The target is a CheX-like domain from Tumebacillus, named for its resemblance to a chemotaxis phosphatase. Its binding site spans helices and adjoining loops, against which a 77-residue minibinder was modelled to lay its β-strands.

Target sequence: MQVNEVITAILNSAIEGSASVFPFPLTTQKPSLVKTSFPMNATAVLIGVTGDLRGRFLLVAEDSVFASVAESMYGMTLSGEMLNSFVGEIGNIVAGTMATKLSLRKFRVDITPPTVLSGSTTISGFKSAIQVPVDAGERGQLTLLLIFEE

Starting binder: MRRRKRFRLGDKTVTATVVDNPDSDRARIYVAVERDGEIAGLLTFTYDTRTRRARASFVYPPDESEILKAVLKALGL

In silico complex, binder last:
Amino acid sequence: MQVNEVITAILNSAIEGSASVFPFPLTTQKPSLVKTSFPMNATAVLIGVTGDLRGRFLLVAEDSVFASVAESMYGMTLSGEMLNSFVGEIGNIVAGTMATKLSLRKFRVDITPPTVLSGSTTISGFKSAIQVPVDAGERGQLTLLLIFEE
Amino acid sequence: MRRRKRFRLGDKTVTATVVDNPDSDRARIYVAVERDGEIAGLLTFTYDTRTRRARASFVYPPDESEILKAVLKALGL
Repeated sequence: MQVNEVITAILNSAIEGSASVFPFPLTTQKPSLVKTSFPMNATAVLIGVTGDLRGRFLLVAEDSVFASVAESMYGMTLSGEMLNSFVGEIGNIVAGTMATKLSLRKFRVDITPPTVLSGSTTISGFKSAIQVPVDAGERGQLTLLLIFEE
Repeated sequence: MRRRKRFRLGDKTVTATVVDNPDSDRARIYVAVERDGEIAGLLTFTYDTRTRRARASFVYPPDESEILKAVLKALGL
């Protein structure tokens, strides 16, 4: 399989995995490359990907965006520790669904337990990654960040 | 299609939201539990529409058995 086909499979599986989890539509915006580091002042869930493909998957958004998403899913406002627990859970669900879709494309992967990051943080230690802005309408924007390991 | 039910279970108020997965025979059910006006738990479970079985995939805090049974009953599952 060509490198372009692998990257396309990962992108499509991540986008499809994200779209299938939420009770509202998502609109994917144009992917772009990120080199060497990804600075953020937001909340993220990081999930490791191992097996046939190796890398990291992140879902990044402001707390207000995650809170609005949680309200759509659960019908109530989450904050504090409960919101952080939700961020971890939604990352896990999206990544698990992505892994299932990768399996249908003949890539078998495992995902790690989620890590929730908050605040002014720089994610580094990679040469390149793909970021995909995802519009959740009135709830705001999330970013999918796909980090590939060589 | 999203479905949502809200009901009482003892001293708790339970809100369950069903989200169908168009690519499978499985749906996700997102459950929030309130007690005394505060959130007391969040649960996620997967419901298999073919077998009519559900499995919990996240519980916070842990105490899922009574909640799951009540949610399935309220949803007509």

All structures and outcomes here were computed, and no affinity was measured. Each variant carried swaps in the binder and was compared with the baseline, the best design up to that point.

## Variant 1

In Y30->F/E34->K, the original tyrosine hydrogen-bonded to the backbone of target V21 and lay against M73 and Y74, while the glutamate touched target M76. The pair was predicted to have essentially no effect on binding and was not kept. F30 lost the hydrogen bond but retained the ring contacts, and K34 still reached M76. Binder S57 gained a hydrogen bond to target E89, possibly offsetting the loss.

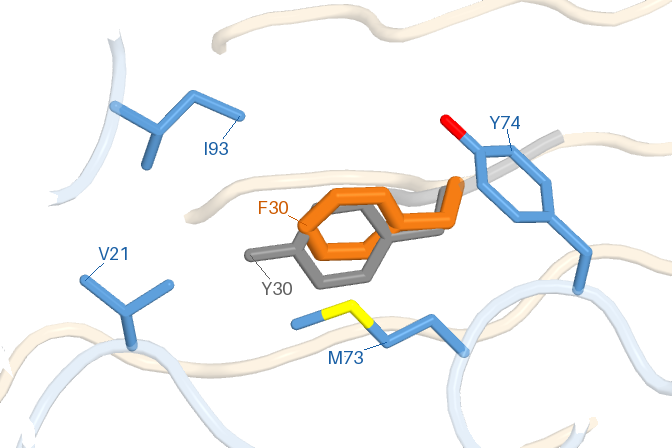
Y30->F beside target V21, M73, Y74 and I93, with the old side chain gray, the new one orange and target residues blue. Dashes in these pictures mark polar contacts in a single prediction; the description keeps to bonds found in a majority of the models.

## Variant 2

I39->D/Y60->V replaced an isoleucine resting on target M76, L78 and M82, and a tyrosine against M82. Carrying these swaps, the binder was predicted to be impaired in binding. It could not be placed reliably. Burying a charge among nonpolar side chains is costly, though shrinking residue 60 may also have mattered.

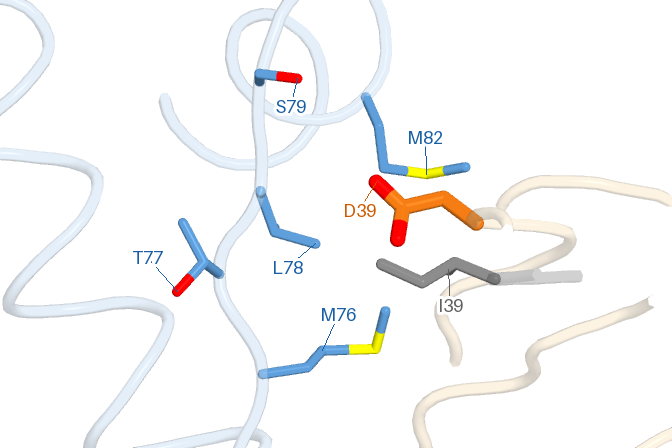
I39->D near target M76, L78 and M82.

## Variant 3

Consider R2->M/T15->I/I39->V/A40->I. R2 touched target P23, T15 grazed Y74 and M76, I39 met M76, L78 and M82, and A40 had no consistent partner. Predicted affinity was raised, and this became the baseline. M2 and V39 kept their predecessors' partners, I15 settled against M76, and I40 brushed M82. More nonpolar surface plausibly suited the target's proline and methionines, but no single swap could be credited.

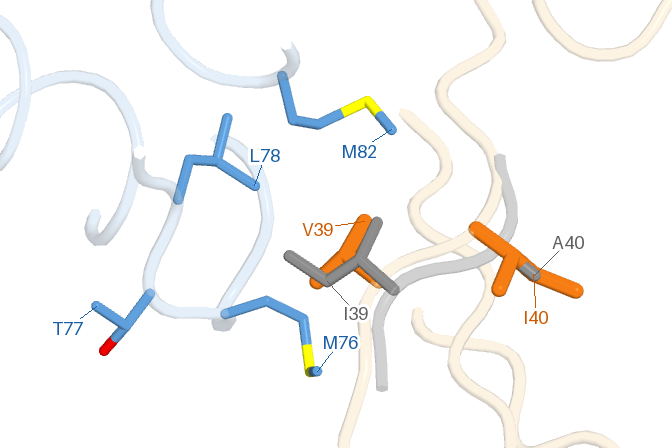
I39->V and A40->I near target M76, L78 and M82.

## Variant 4

Y30->F/V31->L altered the tyrosine bonded to target V21 and a valine at the fringe of target Y74. The variant was predicted to be a much weaker binder than the baseline, and its placement was uncertain. Because F30 had been tolerated in variant 1, suspicion fell on L31, which may have disturbed the binder's sheet, although the background also differed.

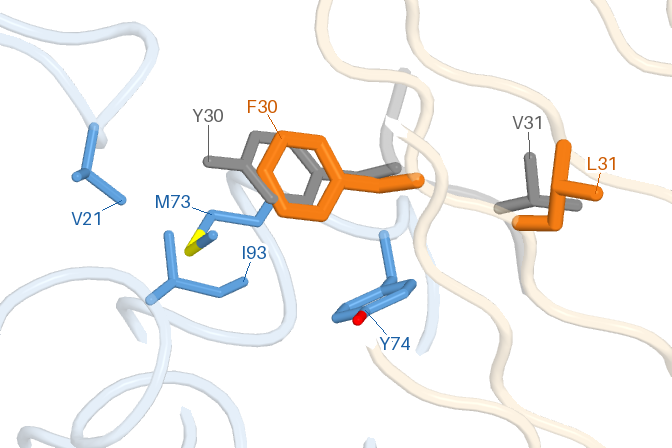
Y30->F and V31->L with target V21, M73, Y74 and I93.

## Variant 5

M2->S/V19->S/A32->R/F58->N changed residues touching, in order, target P23, the F22–P23 pair, the Y74 and M76 side chains, and E89. The set was predicted to be strongly unfavorable, and no dependable complex emerged. Every swap made a nonpolar contact polar, and arginine may have been too bulky for the space alanine occupied.

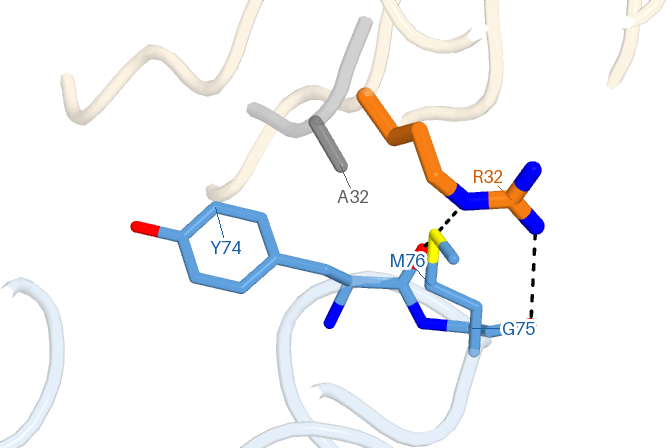
A32->R beside target Y74, G75 and M76.

## Variant 6

In E34->K/F45->I, the glutamate lay against target M76 and the phenylalanine made no lasting target contact. With both swaps, the binder was predicted to be improved in binding, and it became the baseline. K34 still touched M76, while I45 stayed out of the interface, so contacts did not explain the gain. Lysine's longer hydrocarbon stem might suit methionine, but neither swap was tested alone.

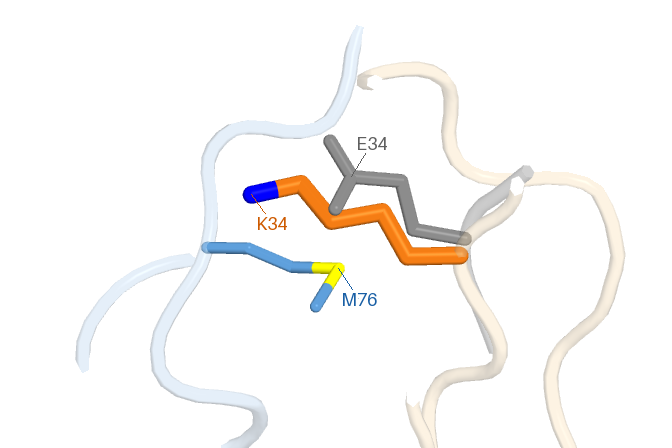
E34->K next to target M76.

## Variant 7

R4->Q/L42->V replaced an arginine hydrogen-bonded to the backbone of target S72 and a leucine nestled among target Y74, L78 and M82. Relative to the baseline, predicted affinity was sharply lowered. The model gave no trustworthy arrangement. Both new side chains were shorter, so either might have failed to reach its partners.

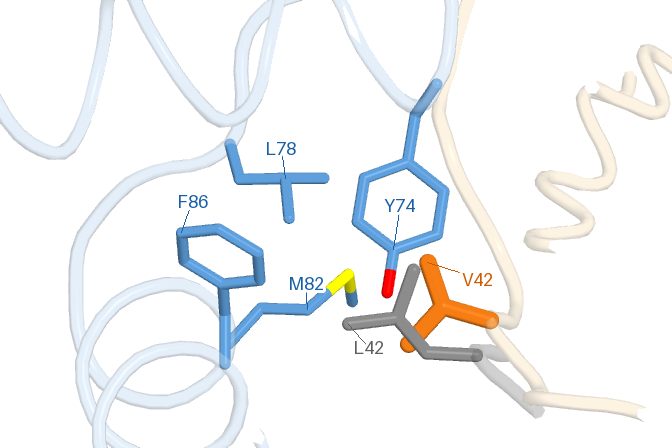
L42->V among target Y74, L78, M82 and F86.

## Variant 8

R4->T/R26->H/V39->I/L42->V revisited the arginine at target S72 and the leucine at Y74, L78 and M82. R26 had no regular partner, and V39 touched target M76, L78 and M82. This was probably a far weaker binder, by prediction, and its position was unresolved. Since I39 had served in the starting design, the changes at 4 and 42 were the likelier causes.

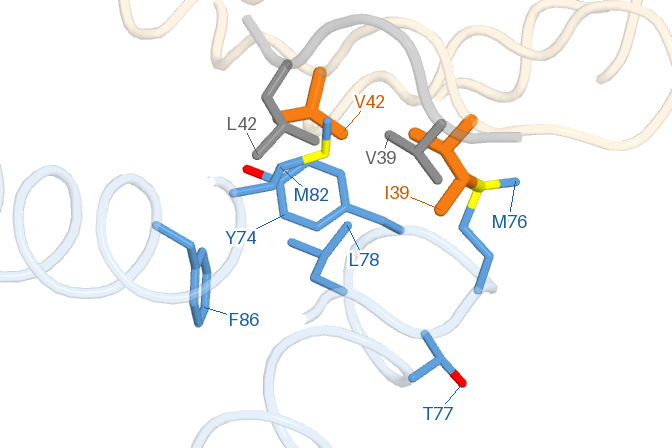
V39->I and L42->V facing target Y74, M76, L78, M82 and F86.

## Variant 9

In M2->F/V19->F/V31->M/V39->N, M2 had touched target P23, V19 had met F22 and P23, V31 had skimmed Y74, and V39 had rested on M76, L78 and M82. The combination was computed to be highly unfavorable, with no convincing fit. Two new rings may have crowded P23, while asparagine brought polarity to a greasy patch.

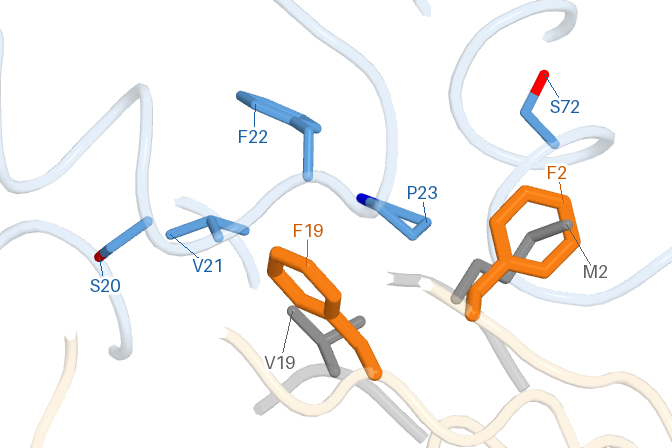
V19->F and M2->F around target V21, F22 and P23.

## Variant 10

T17->D/A32->G changed a threonine that touched target P23 and hydrogen-bonded to the M73 backbone, and an alanine against target Y74 and M76. So altered, the binder was predicted to be severely impaired. D17 touched M73 without the hydrogen bond, and G32 only grazed Y74 and M76. A carboxylate cannot donate a hydrogen bond as threonine's hydroxyl can, a plausible cause, though the swaps were not separated here.

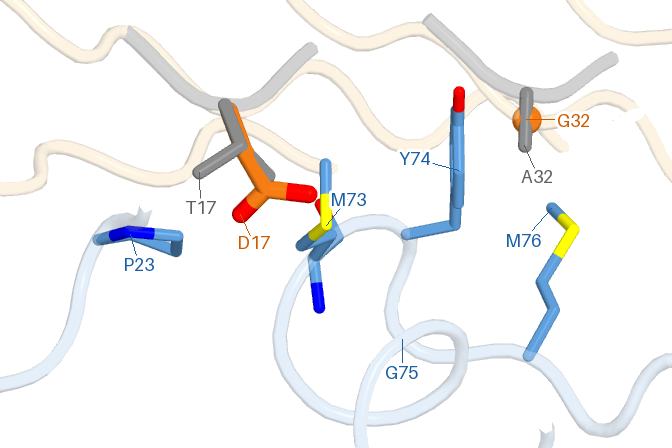
T17->D and A32->G with target P23, M73, Y74 and M76.

## Variant 11

Consider Y30->L/L42->F. The tyrosine bonded to target V21 and also contacted M73, Y74 and I93, while the leucine met target Y74, L78 and M82. Expected affinity was greatly lowered, and the binder found no well-defined position. Moving a ring from one site to the other may have left a gap at 30 and a clash at 42.

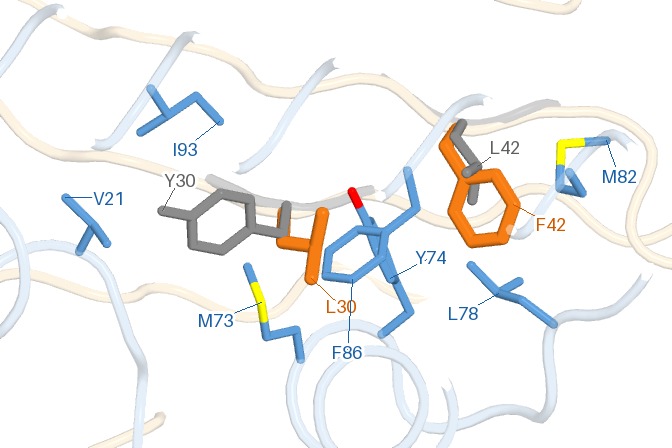
Y30->L and L42->F, laid onto the earlier design's pose, with target V21, M73, Y74, L78 and M82.

## Variant 12

In I15->V/K34->R/I40->Y/L42->K, the first two residues touched target M76, I40 brushed M82, and L42 sat among Y74, L78 and M82. The variant was predicted to be a weaker binder than the baseline. All four positions kept their partners, and K42 added target F86 and a hydrogen bond to S85. However, binder R28 lost its hydrogen bond to target T97, and binder Y30 fitted less closely against V21. A partly buried charge may have cost more than the new contacts repaid.

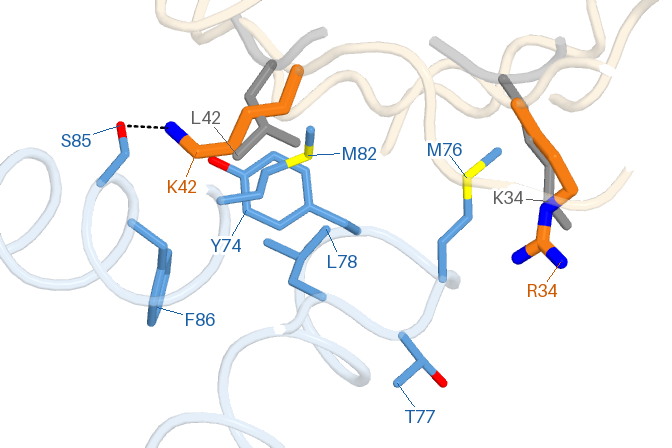
L42->K and K34->R near target Y74, M76, M82, S85 and F86.

## Variant 13

M2->R/I15->T restored two starting residues, replacing the methionine on target P23 and the isoleucine on target M76. The reversal was predicted to be unfavorable. R2 gained a hydrogen bond to the P23 backbone, but T15 only skimmed Y74 and M76, and binder Y30 eased away from target V21. Nonpolar contact at one or both positions was apparently worth more than the added bond.

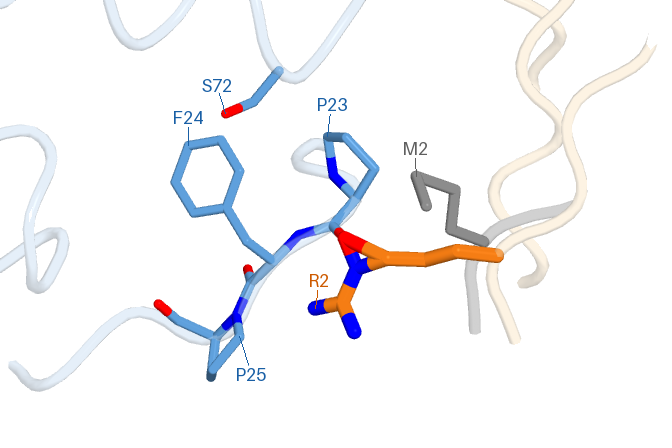
M2->R beside target P23, F24, P25 and S72.

## Variant 14

In V19->S/R28->K/Y30->F/I40->V, V19 had covered target F22 and P23, R28 had touched I93 and hydrogen-bonded to T97, Y30 had bonded to V21, and I40 had grazed M82. Carrying these swaps, the binder was heavily impaired in predicted binding. S19 lost F22, K28 lost T97 and nearly left I93, and F30 lost V21 and I93. These neighboring losses probably added up.

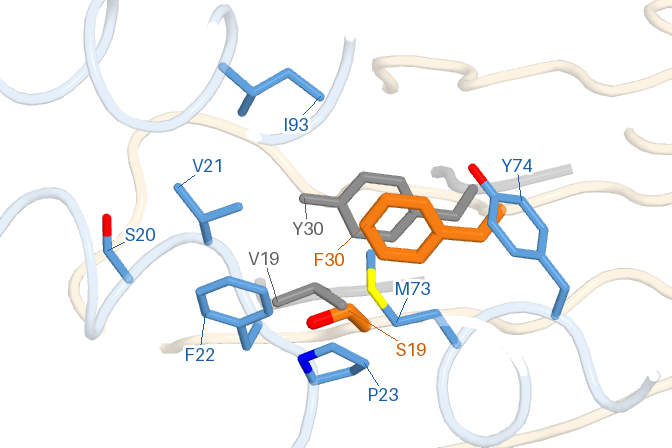
Y30->F and V19->S with target V21, F22, P23, M73 and I93.

## Variant 15

T44->Q/Y60->F replaced a threonine that hydrogen-bonded to target E89 and touched I93, and a tyrosine against target M82. Relative to the baseline, modelled affinity was lowered. The nonpolar contacts survived, but Q44 made no bond to E89. A short hydroxyl side chain may have been better placed for that carboxylate, although Y60 lost its hydroxyl too.

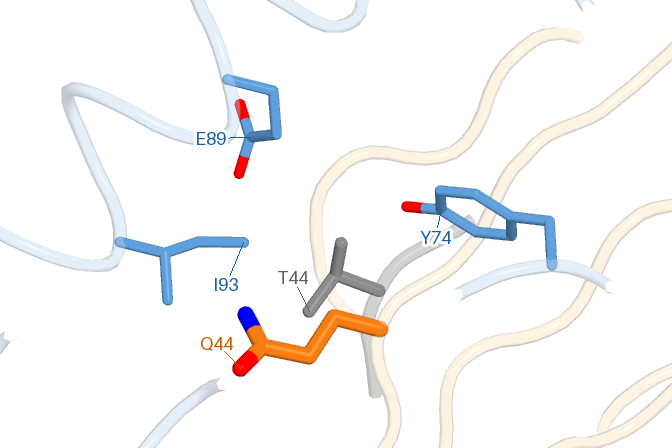
T44->Q near target Y74, E89 and I93.

## Variant 16

R26->K exchanged an arginine that had no persistent target contact. The variant was predicted to bind much like the baseline and was not kept. Lysine also found no partner, as might be expected of a charge-preserving swap outside the interface.

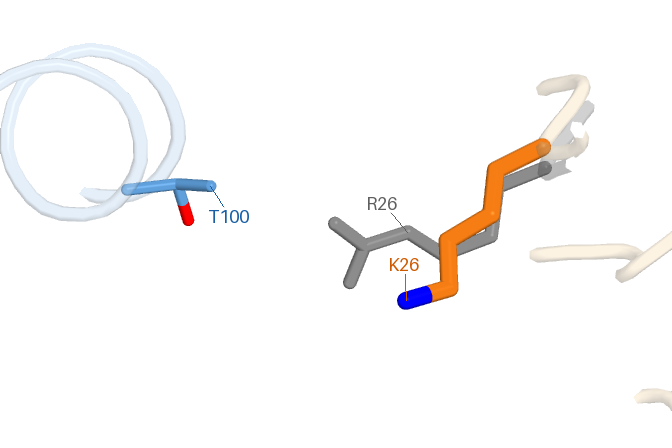
R26->K in the vicinity of target T100.

## Variant 17

A32->G removed the methyl group lying against target Y74 and M76. The swap was predicted to be favorable and gave the new baseline. G32 made only glancing contact with those residues, and binder Y30 loosened against target V21, so the contacts offered no clear explanation. Removing the methyl may have relieved crowding. The result also pointed to T17->D as the damaging swap in variant 10.

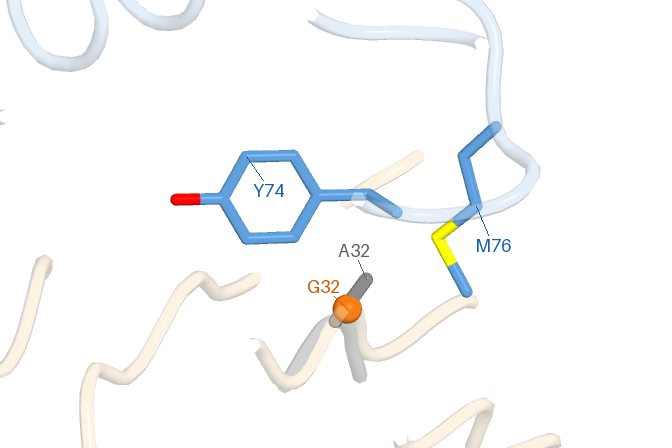
A32->G opposite target Y74 and M76.

## Variant 18

I15->L replaced an isoleucine touching target G75 and M76. With this swap, the binder was predicted to be impaired in binding. L15 kept G75 but lost M76. The two side chains are isomers, so shape probably mattered: isoleucine branches nearer the backbone and is also better suited to a strand.

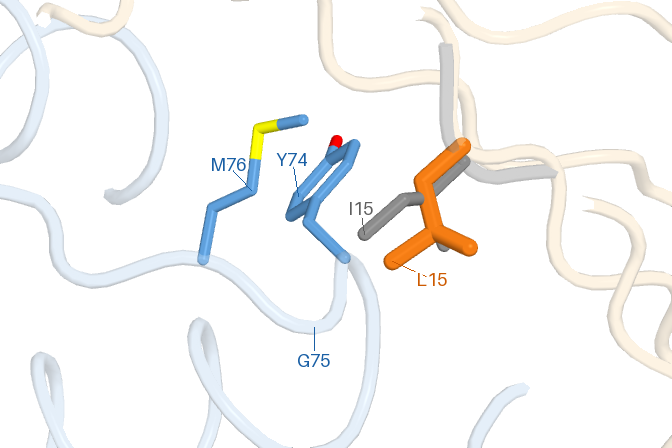
I15->L beside target Y74, G75 and M76.

## Variant 19

Consider R4->F, at the arginine bonded to the backbone of target S72. Predicted affinity was lowered relative to the baseline. F4 made no sustained target contact, and a new contact between binder F58 and target S85 did not make up for it. The lost hydrogen bond was the likely cause, consistent with variants 7 and 8.

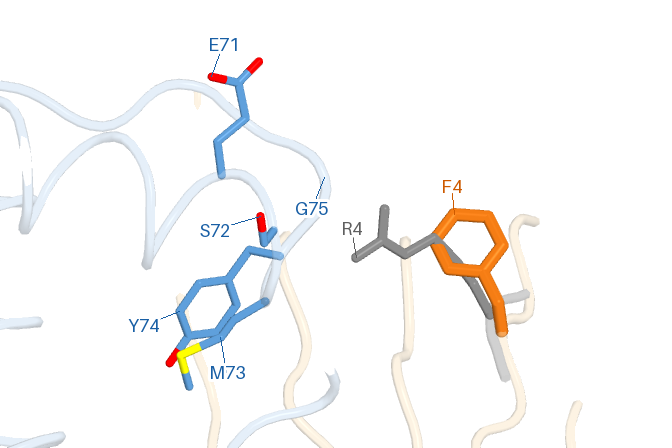
R4->F near target E71, S72 and M73.

## The final design

The best design was variant 17, which carried R2->M/T15->I/A32->G/E34->K/I39->V/A40->I/F45->I. It was predicted to bind far better than the start, with a confidently modelled interface.

Final binder: MMRRKRFRLGDKTVIATVVDNPDSDRARIYVGVKRDGEVIGLLTITYDTRTRRARASFVYPPDESEILKAVLKALGL

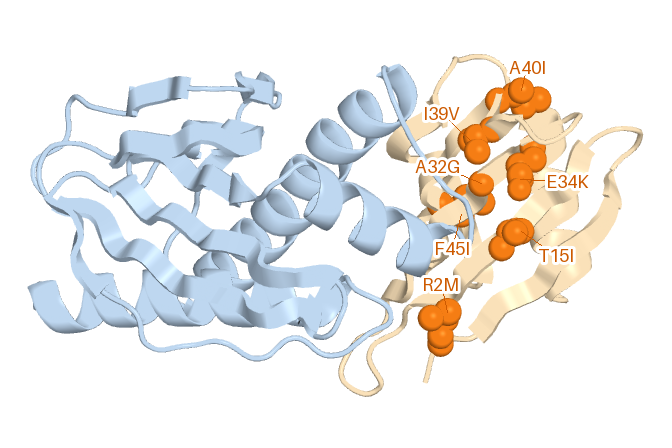
The whole final complex, with the target pale blue, the binder pale orange and side chains that differ from the start as orange spheres.

## What the target wants

The predictions favored nonpolar side chains of well-matched shape over the target's M76, L78 and M82. Binder I15, V39 and L42 supplied them, helped by K34 and Y60, with glycine preferred to alanine at 32. Binder M2 and V19 covered target P23, and V19 also reached F22.

Hydrogen bonds surrounded this surface. Binder R4, T17 and Y30 engaged the target backbone at S72, M73 and V21, while R28, T44 and Y60 bonded to target T97, E89 and E81. Binder Y30 also laid its ring against target M73, Y74 and I93, and F58 rested on E89.

The models argued against leucine at binder position 15, losing the arginine at 4, and aspartate at 17. Less certainly, because those swaps came in groups, they disfavored polar residues at 19 and 39, enlarging 31 or 32, and replacing L42. Extra contacts alone did not ensure stronger predicted binding; close nonpolar fit with the existing hydrogen bonds intact was the better guide.